Antibody Fv mutants against a Nocardioides massiliensis acyl-CoA thioesterase

The target was an acyl-CoA thioesterase from Nocardioides massiliensis, or possibly one domain of it.

Target sequence: MIDVDLVQIHFASYFRWMDLAYSRLLADLGHPLPAILADGRGTPVVDAQCTYLSPVGLGDVVDVCSRVERHGRSSYIVRHDFEHAGRAVATGQVTHVWAVLDGSGAMSEPVPDWIAAAAHSTGAGVRA

Starting Fv: VH: EVQLQQSGPELVKPGASVKISCKASGYTSTNLNINWMKQSPEKSLEWIGEIIDLFGIITDNQKFKAKATLTVDKSSSTAYMQLKSLTSEDSAVYYCARIFLDYWGQGTSVTVSS VL: DIVLTQSPASLAVSLGQRATISCRASESYGEYGSSYLQWYQQKPGQPPKVLIYAGDRLESGVPARFSGSGSGTDFSLNIHPVEEDDIAMYFCQQDSDDSMTFGGGTKLEIK

The two are predicted to dock like this:
Amino acid sequence: MIDVDLVQIHFASYFRWMDLAYSRLLADLGHPLPAILADGRGTPVVDAQCTYLSPVGLGDVVDVCSRVERHGRSSYIVRHDFEHAGRAVATGQVTHVWAVLDGSGAMSEPVPDWIAAAAHSTGAGVRA
Amino acid sequence: EVQLQQSGPELVKPGASVKISCKASGYTSTNLNINWMKQSPEKSLEWIGEIIDLFGIITDNQKFKAKATLTVDKSSSTAYMQLKSLTSEDSAVYYCARIFLDYWGQGTSVTVSS
Amino acid sequence: DIVLTQSPASLAVSLGQRATISCRASESYGEYGSSYLQWYQQKPGQPPKVLIYAGDRLESGVPARFSGSGSGTDFSLNIHPVEEDDIAMYFCQQDSDDSMTFGGGTKLEIK
């Protein structure tokens, strides 16, 4: 349950929004989370951070843009940029691990190619 | 700022075991997400395995599965690697590093001598 | 495992000139293979330090005179202009396979 504190959005709402935006990001990449789970994989969170830049009140419309910012062997960072009326109001980073979940426990695996492709597309370091 | 402090050098005899520590400090040190690497003389770095502490995930390079055991002590924010049945081929510098390999410990020299 | 072969094993370069270090992978990682490739610097008695990630992206705090390029199975690290502080070993590394692997290293010297 998420509470709204005073006249501002409760800080925990951004973490819920990042979770929802992440699920949407996966679906937009063609790999919705239910399908990943059905394939015996998971994307557990090992770190989550949010930096609050401007307050947001009840009833304000907040837009989120999410992208895969960077990956390592099994880990990847999803960046979330929050805007209200065209201004940045928060930024978030959530670090996930690509894991296989089987009867013997969980193990990490290399990120799949479509996560690497997503990170490549957003990196802006693409050369002509 | 995250720091990874490793235990000091080890001089051991063949057949012995050693336990190398990697202690995280800084403002985000309650869960350890690290890799272990071996760097022997005249050889490239070799990946030993990965620890994702929060979920108890330990992923070993199959090559080192019989040699190395990776553990974590959450109460001290310390990761451990135990090397067993040491031979001269195990003489190397061993590193721990964060999961993106962007920060490395200072290394622990292990020398196996008869 | 993917084998990374670096060349040359060592090179000597005059101050201010360009150093080019090659890394060749034993197999391609497809279209986005550069996303899996990193470059490290290691000075004597120190741990490796990441310079370049994802093939051509400069790590924070690393001078712009370092750059990475390549695709398919062939990748390069360029250092231009070479400075005294660049005397070190350099390694490539990939993490597209079940196990990450490293190149054998290239020693850079100033002549």

The site comprised a hairpin from R70 to I77, a nonpolar patch around P44, V46 and V97, a strand from A106 to S108, and a helical stretch beginning near D113. Binder residues are marked HC (heavy chain) or LC (light chain), and unmarked residues belong to the target. Numbering is sequential along each chain.

All structures and all verdicts on binding came from computation, not experiment. Each mutant was made from and compared with the parent sequence, meaning the best design up to that point.

1. HC E50T, I52S and F55Y, all in CDR-H2, were computed to be strongly unfavorable. HC E50 had formed a salt bridge with R73 and hydrogen bonds with S74 and S108, whereas the short, neutral threonine held no stable contact. HC S52 lost the packing against V97, and HC Y55 kept P44 and V45 but not V46. Leaving R73 without its counter-charge probably mattered, though no mutation was isolated. The parent sequence was retained.

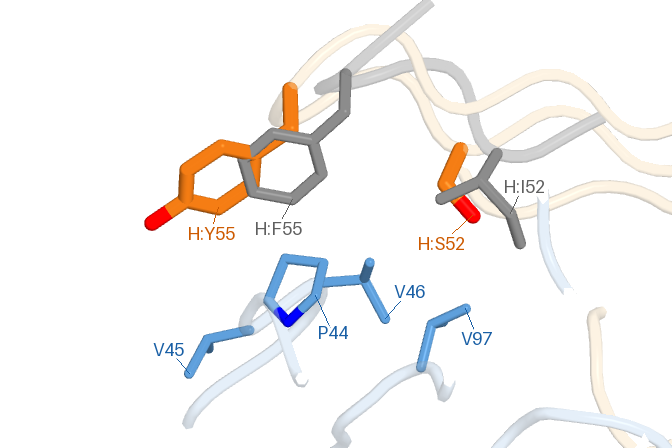
HC F55Y and I52S beside P44, V45, V46 and V97, with old side chains gray, new ones orange and target residues blue. Only one of the repeated predictions is pictured each time, with dashes for its possible hydrogen bonds; a bond that most other predictions lack is treated as absent in the text.

2. The combination of HC F55L, LC S35L and LC R57I was computed to be favorable and became the parent sequence. HC L55 exchanged V45 for V97 while keeping P44 and V46. In CDR-L1, LC L35 gave up the serine's side-chain hydrogen bond to H71, kept the backbone one, and packed against A116, A117 and H120. In CDR-L2, LC I57 replaced hydrogen bonds to the helix backbone with packing on H120, G123 and A124. Aliphatic groups plausibly suited this alanine-rich helix, but the gain belonged to the set as a whole.

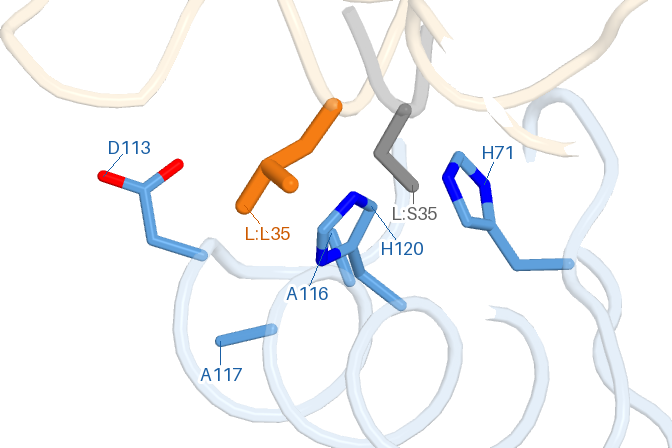
LC S35L with H71, D113, A116, A117 and H120.

3. LC D56R, in CDR-L2, was computed to be unfavorable and was discarded. The aspartate had hydrogen bonded to H120, which the arginine only grazed, and neighboring LC I57 lost G123 and A124. A short hydrogen-bond acceptor apparently fitted beside the histidine better than a long cation.

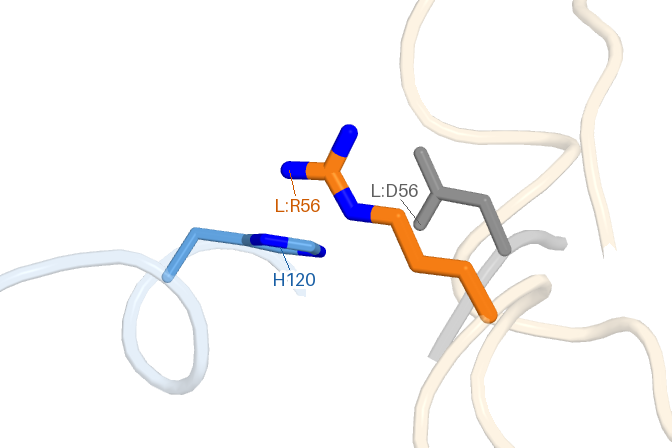
LC D56R next to H120.

4. Together, LC Y36L, D56N and I57F gave a result computed to be unfavorable, leaving the parent sequence unchanged. LC Y36 had packed on H71 and A116 while hydrogen bonding to D113 and the backbone of V111 and D113. Leucine, lacking a hydroxyl, packed only on H120. Neither LC N56 nor LC F57 kept a stable contact, so any of these losses along the helix could have contributed.

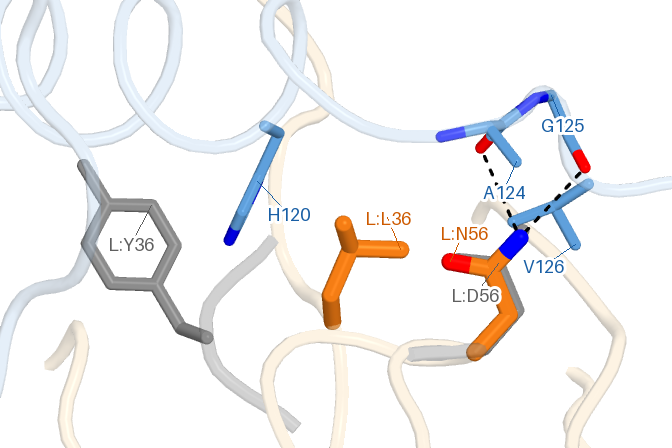
LC Y36L and D56N near H120, A124, G125 and V126, with the old binder laid onto the new pose.

5. The mutant carrying HC E50Q, L54V and F100Y was computed to be strongly unfavorable and was dropped. Glutamine matched the size of HC E50 but lacked its charge, and the R73 salt bridge disappeared. In CDR-H3, HC Y100 kept G72, S75 and I77 but lost H71, Y76 and T95, perhaps because its hydroxyl fitted poorly. HC V54 still packed on V46, which made the other two mutations the likelier causes.

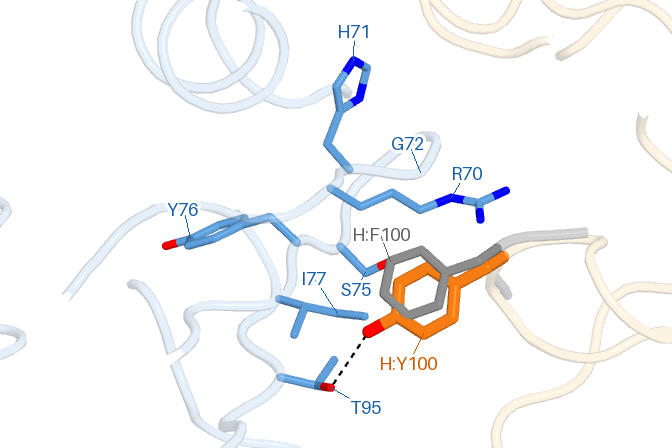
HC F100Y among R70, H71, G72, S75, Y76, I77 and T95.

6. On its own, HC L55Y was computed to be neutral, and leucine stayed. Tyrosine kept P44 and V46, lost V97, and gained packing and a hydrogen bond to the backbone at V45. HC T59 lost R73 and gained a hydrogen bond to the S108 backbone. The patch seemed to accept a ring or an aliphatic chain, suggesting that tyrosine had not been the main problem in mutant 1.

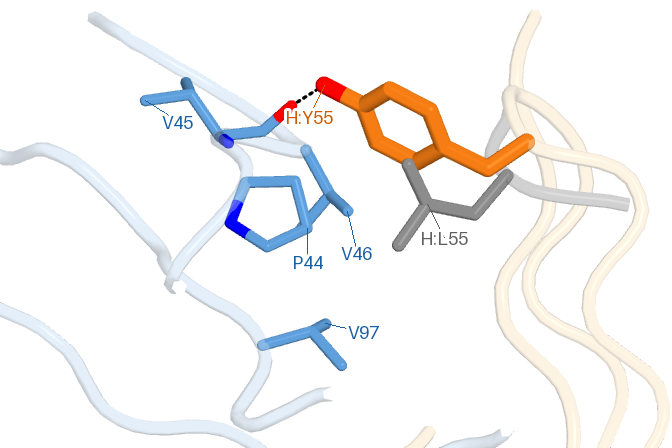
HC L55Y against P44, V45, V46 and V97.

7. HC L55R with LC I57K and D98S was computed to make little difference, so the parent sequence stood. HC R55 packed only on P44. LC K57 lost G123 and A124 but packed on H120 and hydrogen bonded to its backbone. In CDR-L3, LC S98 stayed as marginal to R73 and P110 as the aspartate had been. New hydrogen bonds, including one from HC N31 to the V46 backbone, may have offset the lost packing.

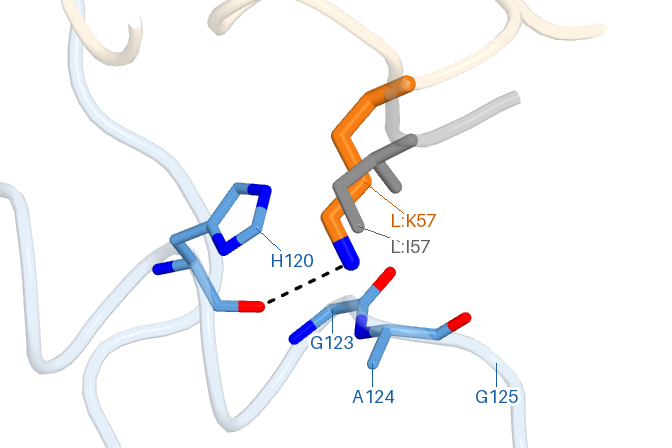
LC I57K beside H120, G123, A124 and G125.

8. Combining HC L54I, HC I57L and LC L35H was computed to be unfavorable, and none was kept. HC I54 still packed on V46, while HC L57 held A106 and M107 but lost S108. LC H35 preserved the leucine's contacts and added a hydrogen bond to the A116 backbone, although LC I57 lost G123. Poorer strand packing or the cost of burying a polar ring might have been responsible, but the contacts did not settle it.

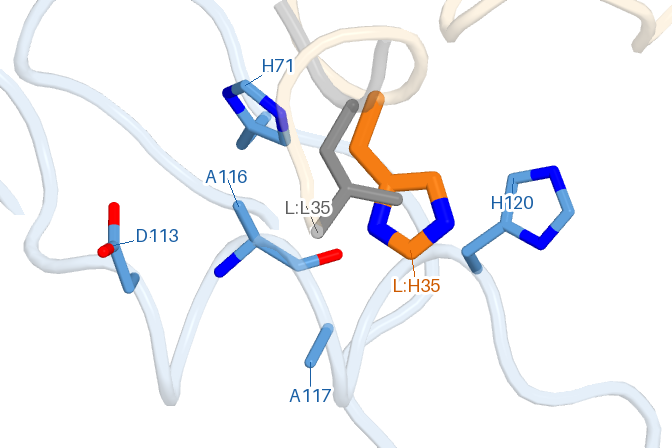
LC L35H with H71, D113, A116, A117 and H120.

9. LC A54G, in CDR-L2, was computed to be neutral and was not adopted. The alanine had only brushed H120, whereas glycine formed a backbone hydrogen bond with it. LC E31 also gained a backbone hydrogen bond to D113, at the price of bringing like charges close. The added bonds brought no evident net benefit.

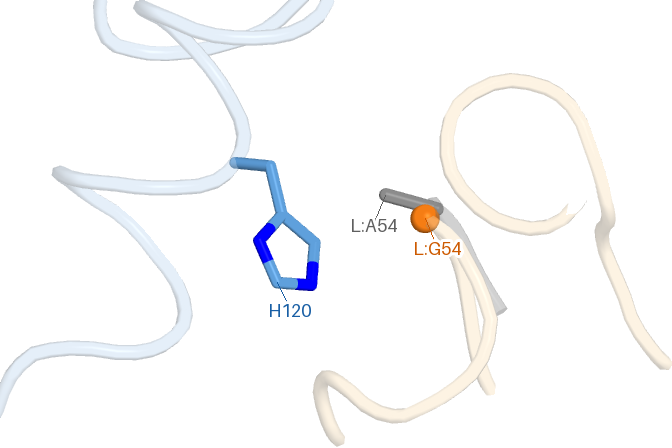
LC A54G next to H120.

10. HC F100S, LC Y53E and LC D95E were jointly computed to be strongly unfavorable and were rejected. The mutant could not be placed reliably on the target, so its contacts were unknown. In the parent sequence, HC F100 had lain across H71, G72, S75, Y76, I77 and T95, LC Y53 had packed on R70, and LC D95 on R73. Removing both aromatic rings from the hairpin was a plausible cause.

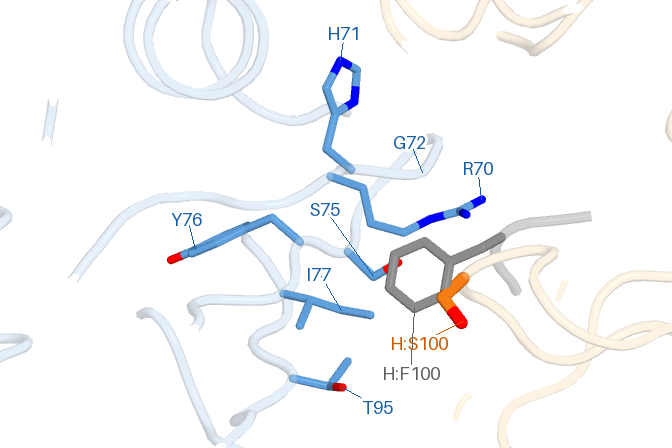
HC F100S with R70, H71, G72, S75, Y76, I77 and T95.

11. For HC N33A, in CDR-H1, the effect was computed to be negligible, and the asparagine remained. It had made only glancing contact with V46, and alanine made no lasting contact. This side chain appeared to contribute little.

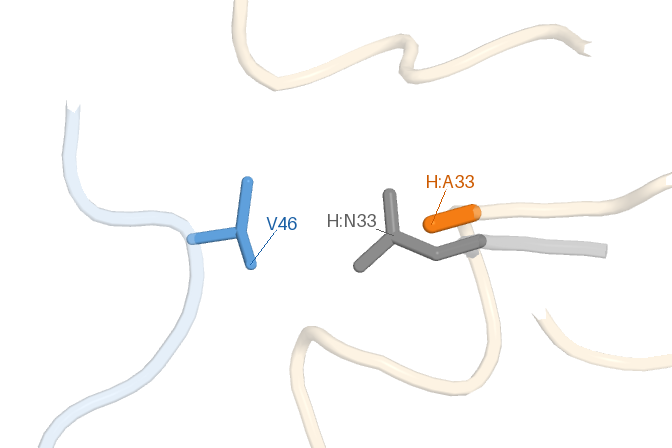
HC N33A near V46.

12. The framework mutation LC Y53W was computed to be favorable and entered the parent sequence. Tyrosine had packed on R70 alone, while tryptophan also reached A119 and G123. HC F100 gained packing on R70 as well. The larger indole probably helped by spanning the space between hairpin and helix while still offering the arginine an aromatic face.

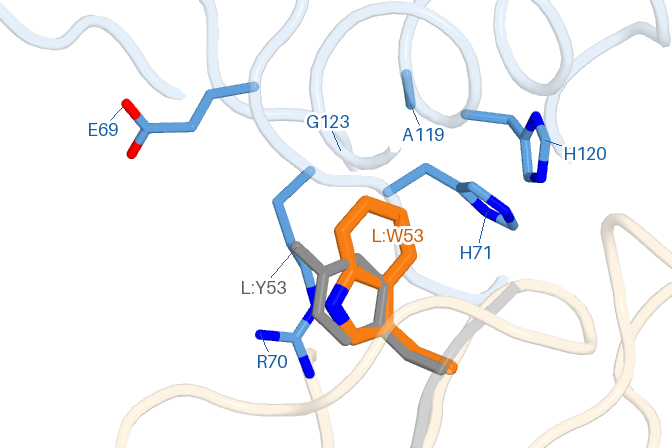
LC Y53W among E69, R70, H71, A119, H120 and G123.

13. HC I99Q with LC S96G and D98V was computed to be favorable, and all three were carried forward. In CDR-H3, HC Q99 packed on S75 just as isoleucine had, and the two CDR-L3 positions remained peripheral, near P110. Elsewhere, HC T28 gained a hydrogen bond to D47 and LC E31 a backbone hydrogen bond to D113, while LC W53 lost G123. Contacts at the mutated positions did not explain the gain.

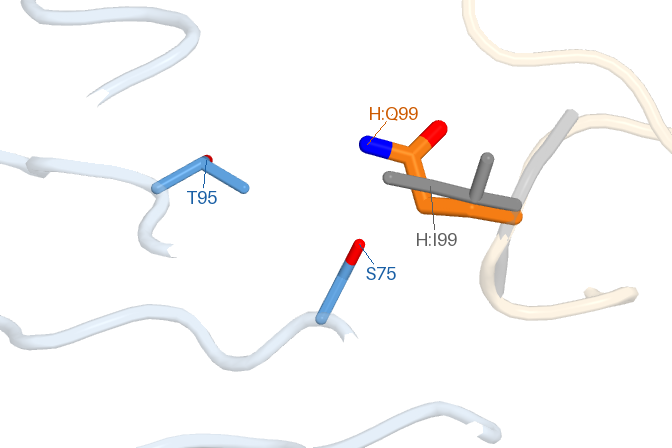
HC I99Q beside S75 and T95.

14. The set of HC L55R, LC D95Y and LC G96A was computed to be unfavorable and was set aside. HC R55 made no stable contact where leucine had covered P44, V46 and V97. LC Y95 extended its packing from R73 to H71 and G72 but removed a negative charge near R73, and LC A96 stayed marginal. Since HC R55 had been tolerated in mutant 7, it could not simply be blamed here.

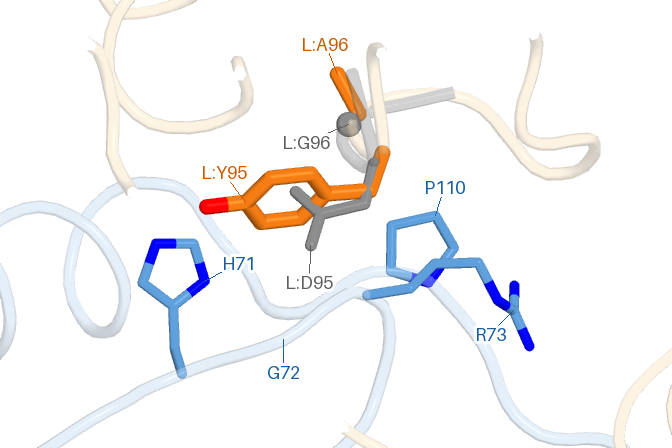
LC D95Y and G96A with H71, G72, R73 and P110.

15. Restoring starting residues through HC Q99I, LC W53Y and LC I57R was computed to be unfavorable, so the parent sequence held. HC I99 still packed on S75, but LC Y53 lost A119. LC R57 kept H120 and G123 and hydrogen bonded to the H120 backbone, while losing A124. HC T28 also lost D47. The decline was consistent with the benefit of tryptophan in mutant 12, though the other reversions may have contributed.

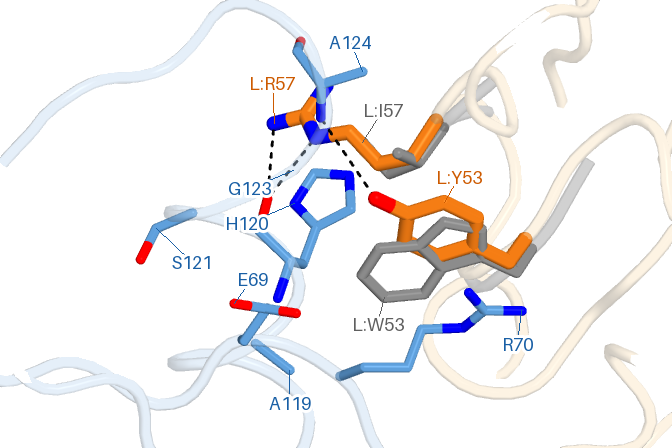
LC I57R and W53Y near R70, A119, H120, G123 and A124.

16. LC E31R, a charge reversal in CDR-L1, was computed to be neutral and was not retained. Arginine relieved the like-charge approach to D113 and kept the backbone hydrogen bond, but formed no salt bridge. The contact seemed to depend on the main chain, with side-chain charge mattering little.

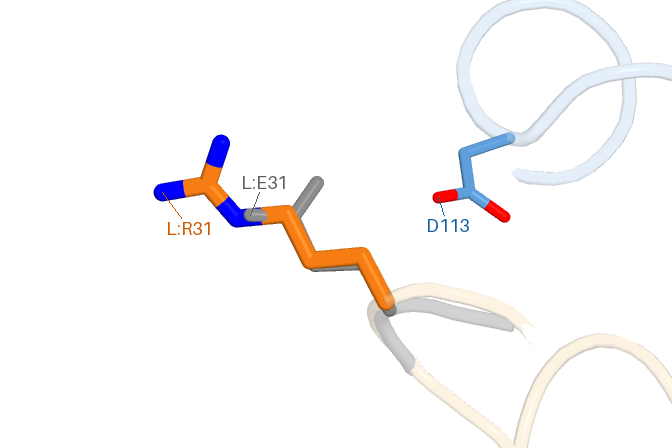
LC E31R next to D113.

17. HC I57W with LC W53H and S60W was computed to be unfavorable, and the parent sequence stayed. HC W57 kept A106, M107 and S108, added P44, V97 and A99, and hydrogen bonded to the A106 backbone. LC H53 held R70 but lost A119, HC T28 lost D47, and LC position 60 had no stable contact before or after. The smaller ring at LC 53 may have outweighed the broader HC packing, whose own effect remained unknown.

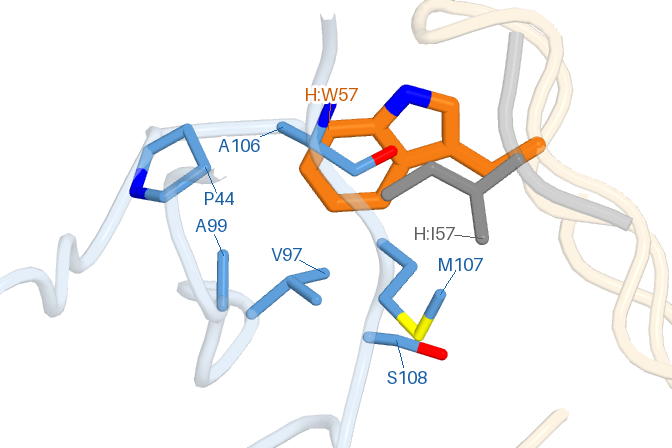
HC I57W against P44, V97, A99, A106, M107 and S108.

The best design overall was mutant 13, carrying HC F55L and I99Q with LC S35L, Y53W, R57I, S96G and D98V. It was computed to be far more favorable than the starting Fv, and its interface was predicted with confidence.

Final Fv: VH: EVQLQQSGPELVKPGASVKISCKASGYTSTNLNINWMKQSPEKSLEWIGEIIDLLGIITDNQKFKAKATLTVDKSSSTAYMQLKSLTSEDSAVYYCARQFLDYWGQGTSVTVSS VL: DIVLTQSPASLAVSLGQRATISCRASESYGEYGSLYLQWYQQKPGQPPKVLIWAGDILESGVPARFSGSGSGTDFSLNIHPVEEDDIAMYFCQQDGDVSMTFGGGTKLEIK

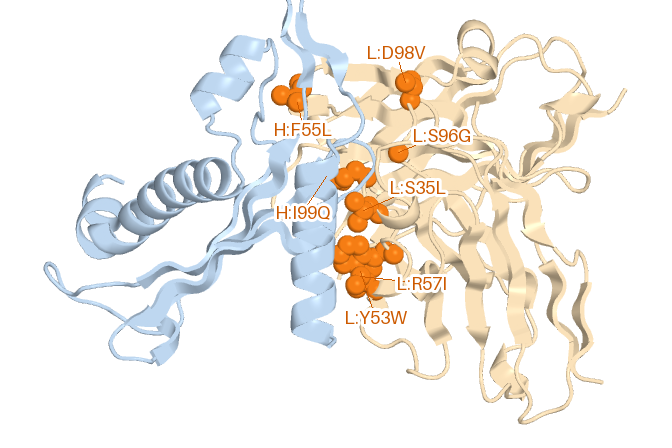
The whole final complex, with the target pale blue, the binder pale orange and side chains that differ from the start as orange spheres.

At the target's hairpin, the predictions favored an acidic HC E50 paired with R73 and a phenylalanine at HC 100 lying across R70 to I77. Every mutant that changed either fared much worse, though always with other mutations present. R73 was further enclosed by HC W47, HC T59, LC D95 and LC M100, while LC E59 paired with R70. The clearest single gain was a large aromatic, tryptophan, at LC 53, between R70 and A119.

Along the helix, the predictions favored aliphatic side chains at LC 35 and 57, an aspartate at LC 56 for H120, and a tyrosine at LC 36 for V111 and D113. Leucine or tyrosine at HC 55 served the patch around P44 and V46, and HC I57 covered A106 to S108. HC 33 and LC 31 and 54 tolerated the substitutions tried.

The changes to avoid, by these predictions, were neutralizing HC E50, shrinking or hydroxylating HC F100, placing arginine at LC 56, and using a smaller ring at LC 53. Extra hydrogen bonds or broader packing did not by themselves ensure better predicted binding.